The target is an immunoglobulin I-set domain-containing protein from Onchocercidae: MVYDDLAGIEPKFLQNLKYDEIYDCLQLACHVSGYPIPYVTFHFRNRRITSNQRINIDRKNDWWILRINNCTVDDEGKYIAVARNRIGRVISSCSVILSNKDPTTYIADV

The starting design is a 69-residue minibinder: GLEILDAFINRSKGKPPTLAVEVEDDDGEVYLFQAIVSDGNISSIIKDEDVNEDVLKLMDIVVFRLALQ

Backbone model:
Amino acid sequence: MVYDDLAGIEPKFLQNLKYDEIYDCLQLACHVSGYPIPYVTFHFRNRRITSNQRINIDRKNDWWILRINNCTVDDEGKYIAVARNRIGRVISSCSVILSNKDPTTYIADV
Amino acid sequence: GLEILDAFINRSKGKPPTLAVEVEDDDGEVYLFQAIVSDGNISSIIKDEDVNEDVLKLMDIVVFRLALQ
Repeated sequence: MVYDDLAGIEPKFLQNLKYDEIYDCLQLACHVSGYPIPYVTFHFRNRRITSNQRINIDRKNDWWILRINNCTVDDEGKYIAVARNRIGRVISSCSVILSNKDPTTYIADV
Repeated sequence: GLEILDAFINRSKGKPPTLAVEVEDDDGEVYLFQAIVSDGNISSIIKDEDVNEDVLKLMDIVVFRLALQ
């Protein structure tokens, strides 16, 4: 009877972590399956990312979304998503390279 | 004070396995460290910043435990 409480499905990334950049907003997203519903944490430079006025973490259904506003060159680098439930853990990562590192300095004057 | 929150081997197709270790310090800050594992040993550490001696010791202990269970 106890083995029924252990039934589940390990987490899987239906879509691996990927980023998009819109002006100075960096958005990272991944799509995760599993049972029980996995919990996702995001990491940058060895630290777990927590929400604040610049950084928002949101979940819509099985999608996990990290939004970083006013991003700069200091936000470039490897981001890691860890999806976990009581069955297992899985990692997905992507490396962010920003095209508009300083919106006020990127001007096509000529 | 560092406390291990989680530790696991991540295996991906076409990539060497990695050890992932999450630790929490006294201030509640959570860190994630990764290392490439080969033959039950850490072969290289995947990090953006320098890793202190305490974390290295914890990672070695975790690798030994997971690889030899």

The site combines target strand residues H43, K78, I80, V82, R84 and R89–I91 with the loop R45–R48, setting hydrophobic side chains among basic ones. The binder's third strand pairs with that loop through backbone hydrogen bonds, from V30 to target R48 and from L32 to target N46. On its first strand, F8 rests against target V82, R89 and I91, while D6 forms salt bridges with target R84 and R89.

All structures and binding changes here are computed predictions, not observations. Each step makes swaps in the template, the best design so far.

## Step 1: E49Y

Binder E49 sits in a loop, without lasting contact with the target. With E49Y included, the binder is predicted to outbind the starting design, and it becomes the template.

The tyrosine lies against target R45 and N46, hydrogen-bonding to the R45 backbone and to N46, while binder D48 gains a salt bridge with target K78. A ring with a polar tip probably suits this loop by offering both surface and hydrogen bonds.

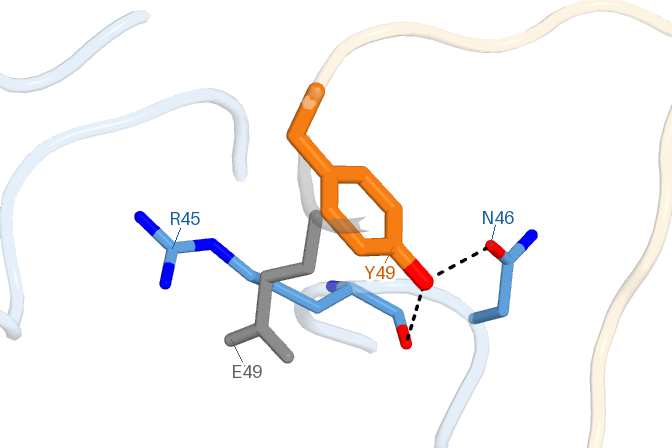
E49Y beside target R45 and N46, with the old binder laid onto the new pose (old side chain gray, new orange, target blue). Here and below, any dashes link polar atoms that lie close in one sampled model; the text goes by what most predictions agree on, which may be fewer bonds.

## Step 2: N10Q/D50Y

Binder N10, on the first strand, touches target I91, while loop residue D50 has no stable partner. The doubly swapped binder is predicted to be looser than the template.

Q10 adds a hydrogen bond to the target's I91 backbone, but Y50 finds no partner and binder Y49 loses its bond to the R45 backbone. That loss may outweigh the gain.

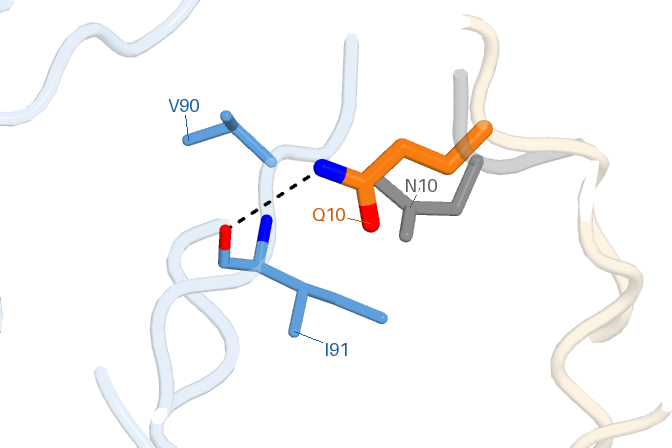
N10Q with target V90 and I91.

## Step 3: V63M

Binder V63 lies in the helix and does not engage the target. V63M seems to diminish predicted affinity sharply.

Methionine stays off the target too, yet the binder's D48 salt bridge and Y49 hydrogen bonds disappear. The longer side chain may disturb the binder's own packing, displacing the loop indirectly.

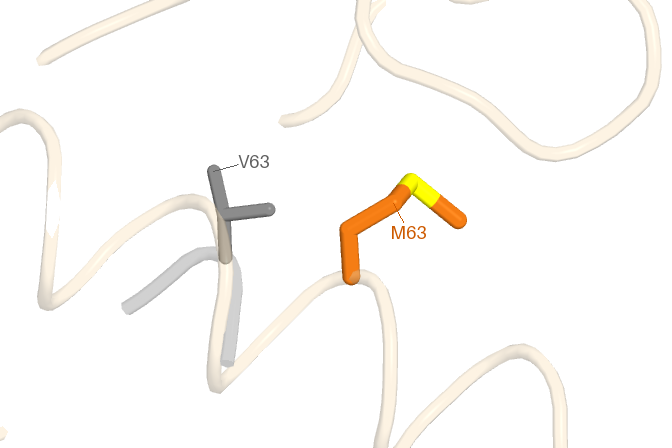
V63M, with the old binder laid onto the new pose and no target residue near enough to draw.

## Step 4: E22P/D48K/M59F

Binder E22, on the second strand, hydrogen-bonds to target H43 and pairs with R48 and R84. Binder D48 pairs with target K78, and helical M59 grazes N46. The predicted affinity of this variant trails the template's by far.

The binder cannot be placed reliably, so there are no contacts to read. Proline in a strand and lysine facing lysine are both plausible liabilities.

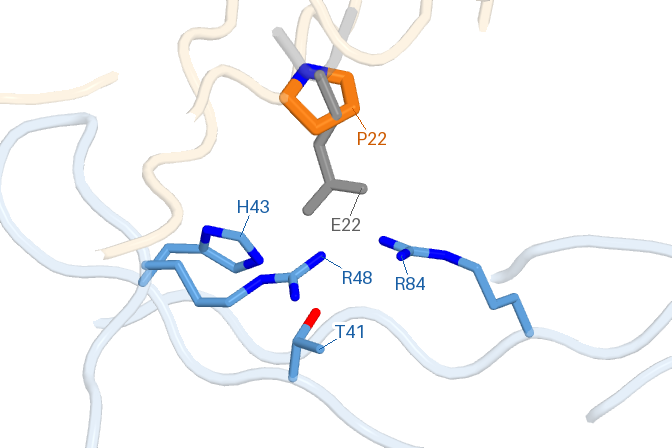
E22P with target T41, H43, R48 and R84, the variant laid onto the earlier pose.

## Step 5: L32A/Y49F/V55I

Binder L32 leans on target H43 and pairs with N46, Y49 bonds to the R45–N46 stretch, and helical V55 touches N46. With these swaps, the binder is expected to underperform the template badly.

Its placement is uncertain. Alanine removes most of the leucine's bulk and phenylalanine lacks the tyrosine hydroxyl, but their effects cannot be separated from that of V55I.

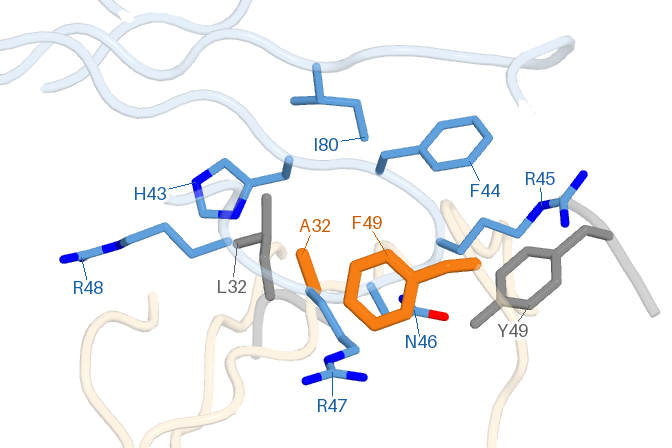
L32A and Y49F with target H43–R48 and I80, the variant laid onto the earlier pose.

## Step 6: N10Q/D48K

Binder N10 contacts target I91, and D48 forms the salt bridge with target K78. This pair of swaps yields a looser predicted binder than the template.

Q10 reaches target V90 and the I91 backbone, but K48 only brushes N46. Binder Y49 loses its hydrogen bonds, and V55 leaves N46. Charge reversal near K78 may unseat the loop, though N10Q could contribute.

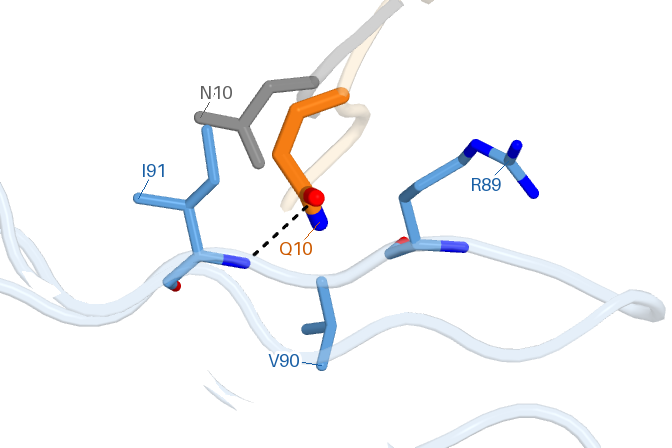
N10Q with target R89, V90 and I91.

## Step 7: Y31D/Q34M/V55Y

On the binder's third strand, Y31 lies against target R47 and Q34 skims I80 and I91, while helical V55 meets N46. Together the swaps seem to cut predicted affinity steeply.

D31 gains a salt bridge with target R47, and M34 settles against I91. However, Y55 and binder F33 lose hold of N46, and the binder's D48–K78 and Y49–R45 links break. The new contacts apparently cannot offset this loosening.

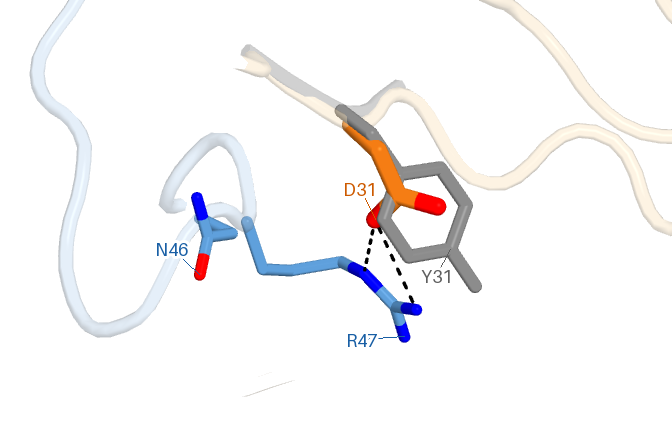
Y31D with target N46 and R47.

## Step 8: E29D/L32V

Binder E29 lies along target R47 and forms a salt bridge with it, while L32 touches H43 and bonds to N46. Predicted affinity with both residues shortened falls far below the template's.

D29 keeps the salt bridge and V32 keeps the leucine's contacts. Elsewhere, some packing is gained, but binder D6, F8 and E22 lose target R84, V82 and R48 respectively. The shorter side chains may shift how the sheet sits.

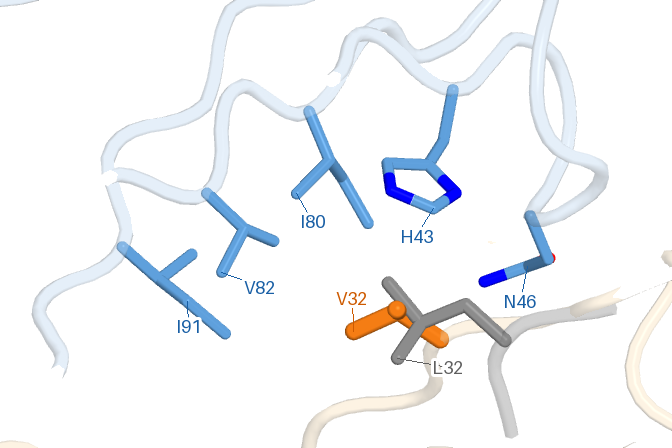
L32V with target H43, N46, I80, V82 and I91.

## Step 9: F33T/D48W

Binder F33 rests against target N46, and D48 pairs with K78. Carrying both swaps, the binder is predicted to fall well short of the template.

No dependable binding mode emerges. Losing the ring at position 33, or replacing the loop's acid with a bulky indole, could each be responsible.

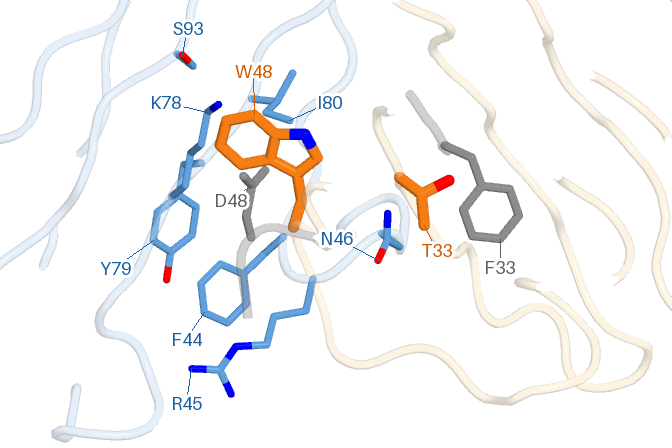
D48W and F33T with target F44–N46, K78–I80 and S93, the variant laid onto the earlier pose.

## Step 10: D50Y

Binder D50 still lacks a steady target partner. Evaluated alone, D50Y gives a looser predicted binder than the template.

The tyrosine only grazes target N46, and binder V55 loses its contact there. In this template, the ring seems to add bulk without finding a seat.

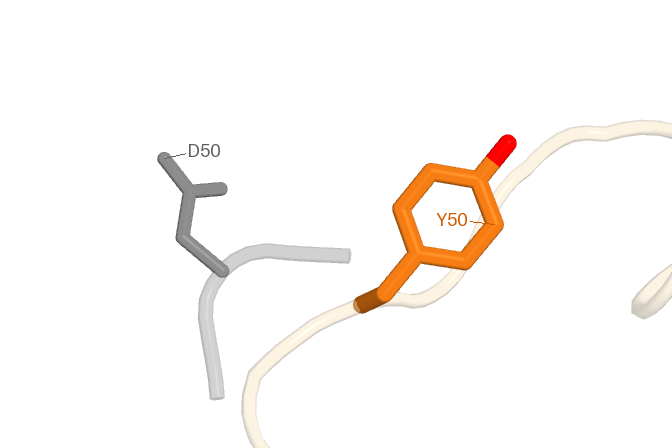
D50Y, with the old binder laid onto the new pose and no target residue near enough to draw.

## Step 11: V30E/K47D

Binder V30 lies against target R48 and pairs with its backbone, while loop residue K47 has no regular target contact. The swaps seem to enhance predicted affinity, and both join E49Y in the template.

E30 keeps the pairing and adds a salt bridge with target R48, replacing binder E22 in that role. D47 takes over target K78 from binder D48 and makes a backbone hydrogen bond with N46. Binder Y49 gains such a bond as L32 loses one, and D50 now pairs with target R47. Added negative charge probably suits this basic surface, though neither swap is tested alone.

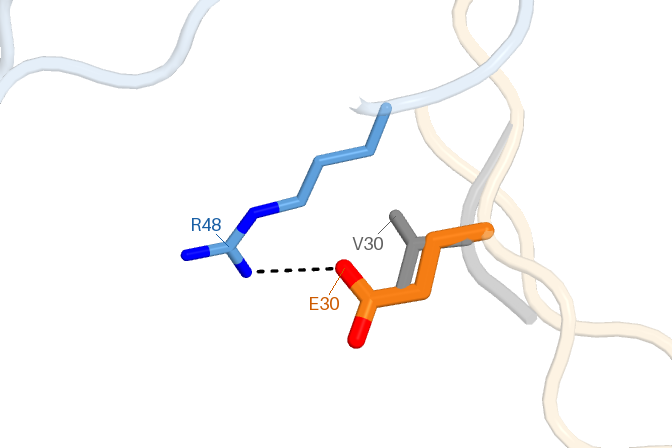
V30E with target R48.

## Step 12: E30R/Y31R/D47F

Binder E30 pairs with target R48, Y31 covers R47, and D47 links to N46 and K78. The affinity computed for this variant lies far below the template's.

Where the binder sits is unclear. Repulsion is a likely cause, since the swaps remove acids and set arginines opposite arginines.

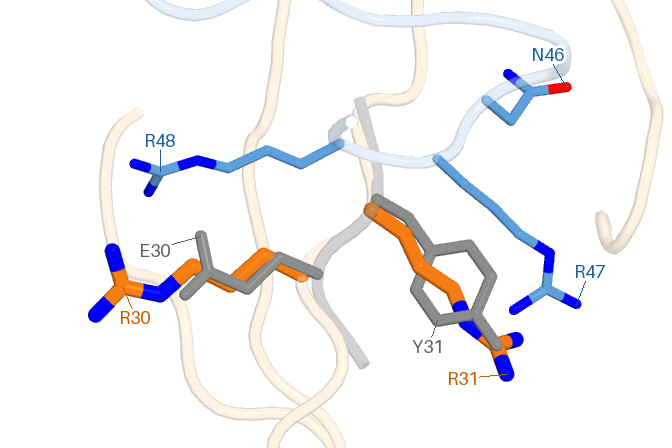
E30R and Y31R with target N46, R47 and R48.

## Step 13: N10H/I36P

Binder N10 touches target I91, while third-strand I36 stays clear of the target. With these swaps, the binder is expected to lag far behind the template.

H10 contacts target V90 and I91, and P36 remains unengaged. Binder L32 regains its bond to N46, but D47 and Y49 lose theirs, and D50 releases target R47. Proline may distort the strand and move the loop beyond it.

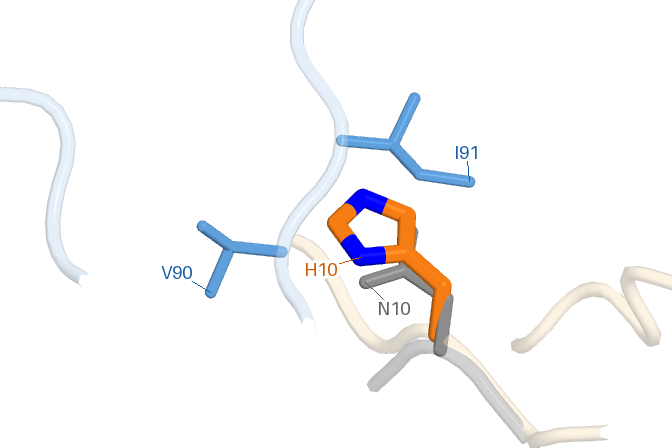
N10H with target V90 and I91.

## Step 14: F33Q/D48A

Binder F33 sits against target N46, which D48 now only skims. The resulting binder is predicted to be much looser than the template.

Both new side chains just brush N46, and binder Y49 stops packing there, although L32 recovers its hydrogen bond. Thinner packing around N46 is a plausible cause.

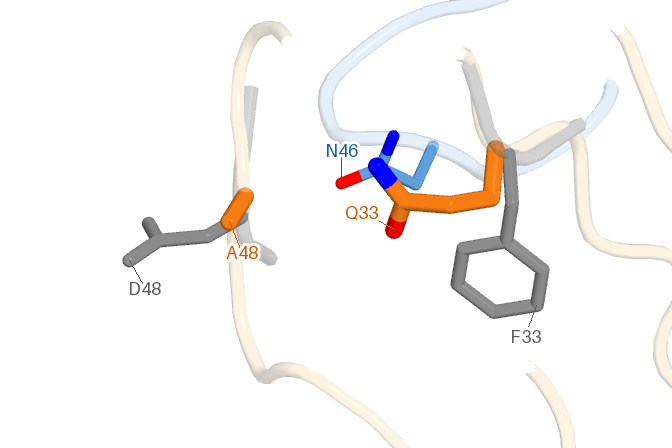
F33Q and D48A with target N46.

## Step 15: D6F/F8Y/Q34N

Binder D6 pairs with target R84 and R89, F8 covers V82, R89 and I91, and Q34 lightly meets I80 and I91. These swaps seem to lower predicted affinity drastically.

The complex has no trustworthy geometry. Removing the acid between the arginines, or bringing a hydroxyl into the hydrophobic patch, could explain the drop.

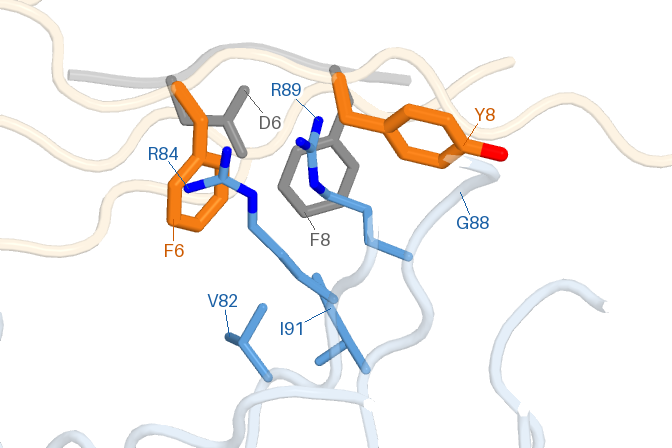
F8Y and D6F with target V82, R84, G88, R89 and I91.

## Step 16: E22L/Q34M/D50Y

Binder E22 pairs with target R84, Q34 skims I80 and I91, and D50 pairs with R47. The predicted affinity conferred by these swaps exceeds the template's, and all are kept.

L22 lies against target R84, and M34 covers I80 and I91. Y50 nestles against N46 and R47, hydrogen-bonding to both. Binder Y31 and L32 gain contacts with N46, although D47 releases K78 and Y49 stops packing against N46.

Better packing probably outweighs the lost salt bridges. D50Y alone lowered predicted affinity in the earlier template, so its fit here may depend on V30E/K47D or its companion swaps. No single swap can take the credit.

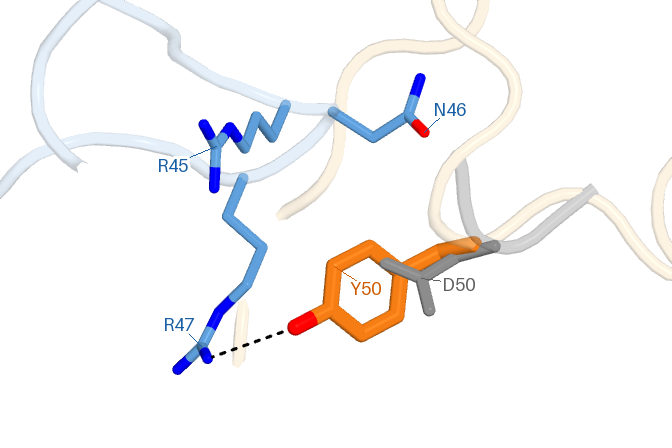
D50Y with target R45, N46 and R47.

## What the predictions favor

The best design carries E22L/V30E/Q34M/K47D/E49Y/D50Y and is predicted to bind far better than the start, with a confidently modelled interface: GLEILDAFINRSKGKPPTLAVLVEDDDGEEYLFMAIVSDGNISSIIDDYYVNEDVLKLMDIVVFRLALQ

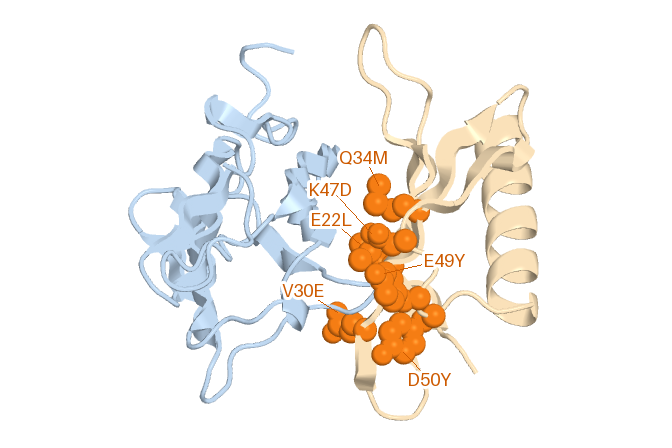
The final complex, with the target pale blue, the binder pale orange and the changed side chains as orange spheres.

The predictions favor a binder strand paired with target N46 and R48 through positions 32 and 30, with Y31 and F33 enclosing N46. Acids at binder positions 6, 29 and 30 meet target R84/R89, R47 and R48 respectively. Hydrophobic F8, L32 and M34 cover the target's I80/V82/I91 patch, and L22 lies along R84. In the binder loop, D47 and tyrosines at 49 and 50 grip target R45–R47. Only E49Y shows a predicted gain in isolation, and Y50 depends on context.

The predictions disfavor basic residues facing this basic surface, prolines in strands, and smaller side chains at 32 or 33, although all were tried alongside other swaps. Methionine at 63 is also best avoided, since even a helix position off the interface can cost the loop its modelled hold on the target.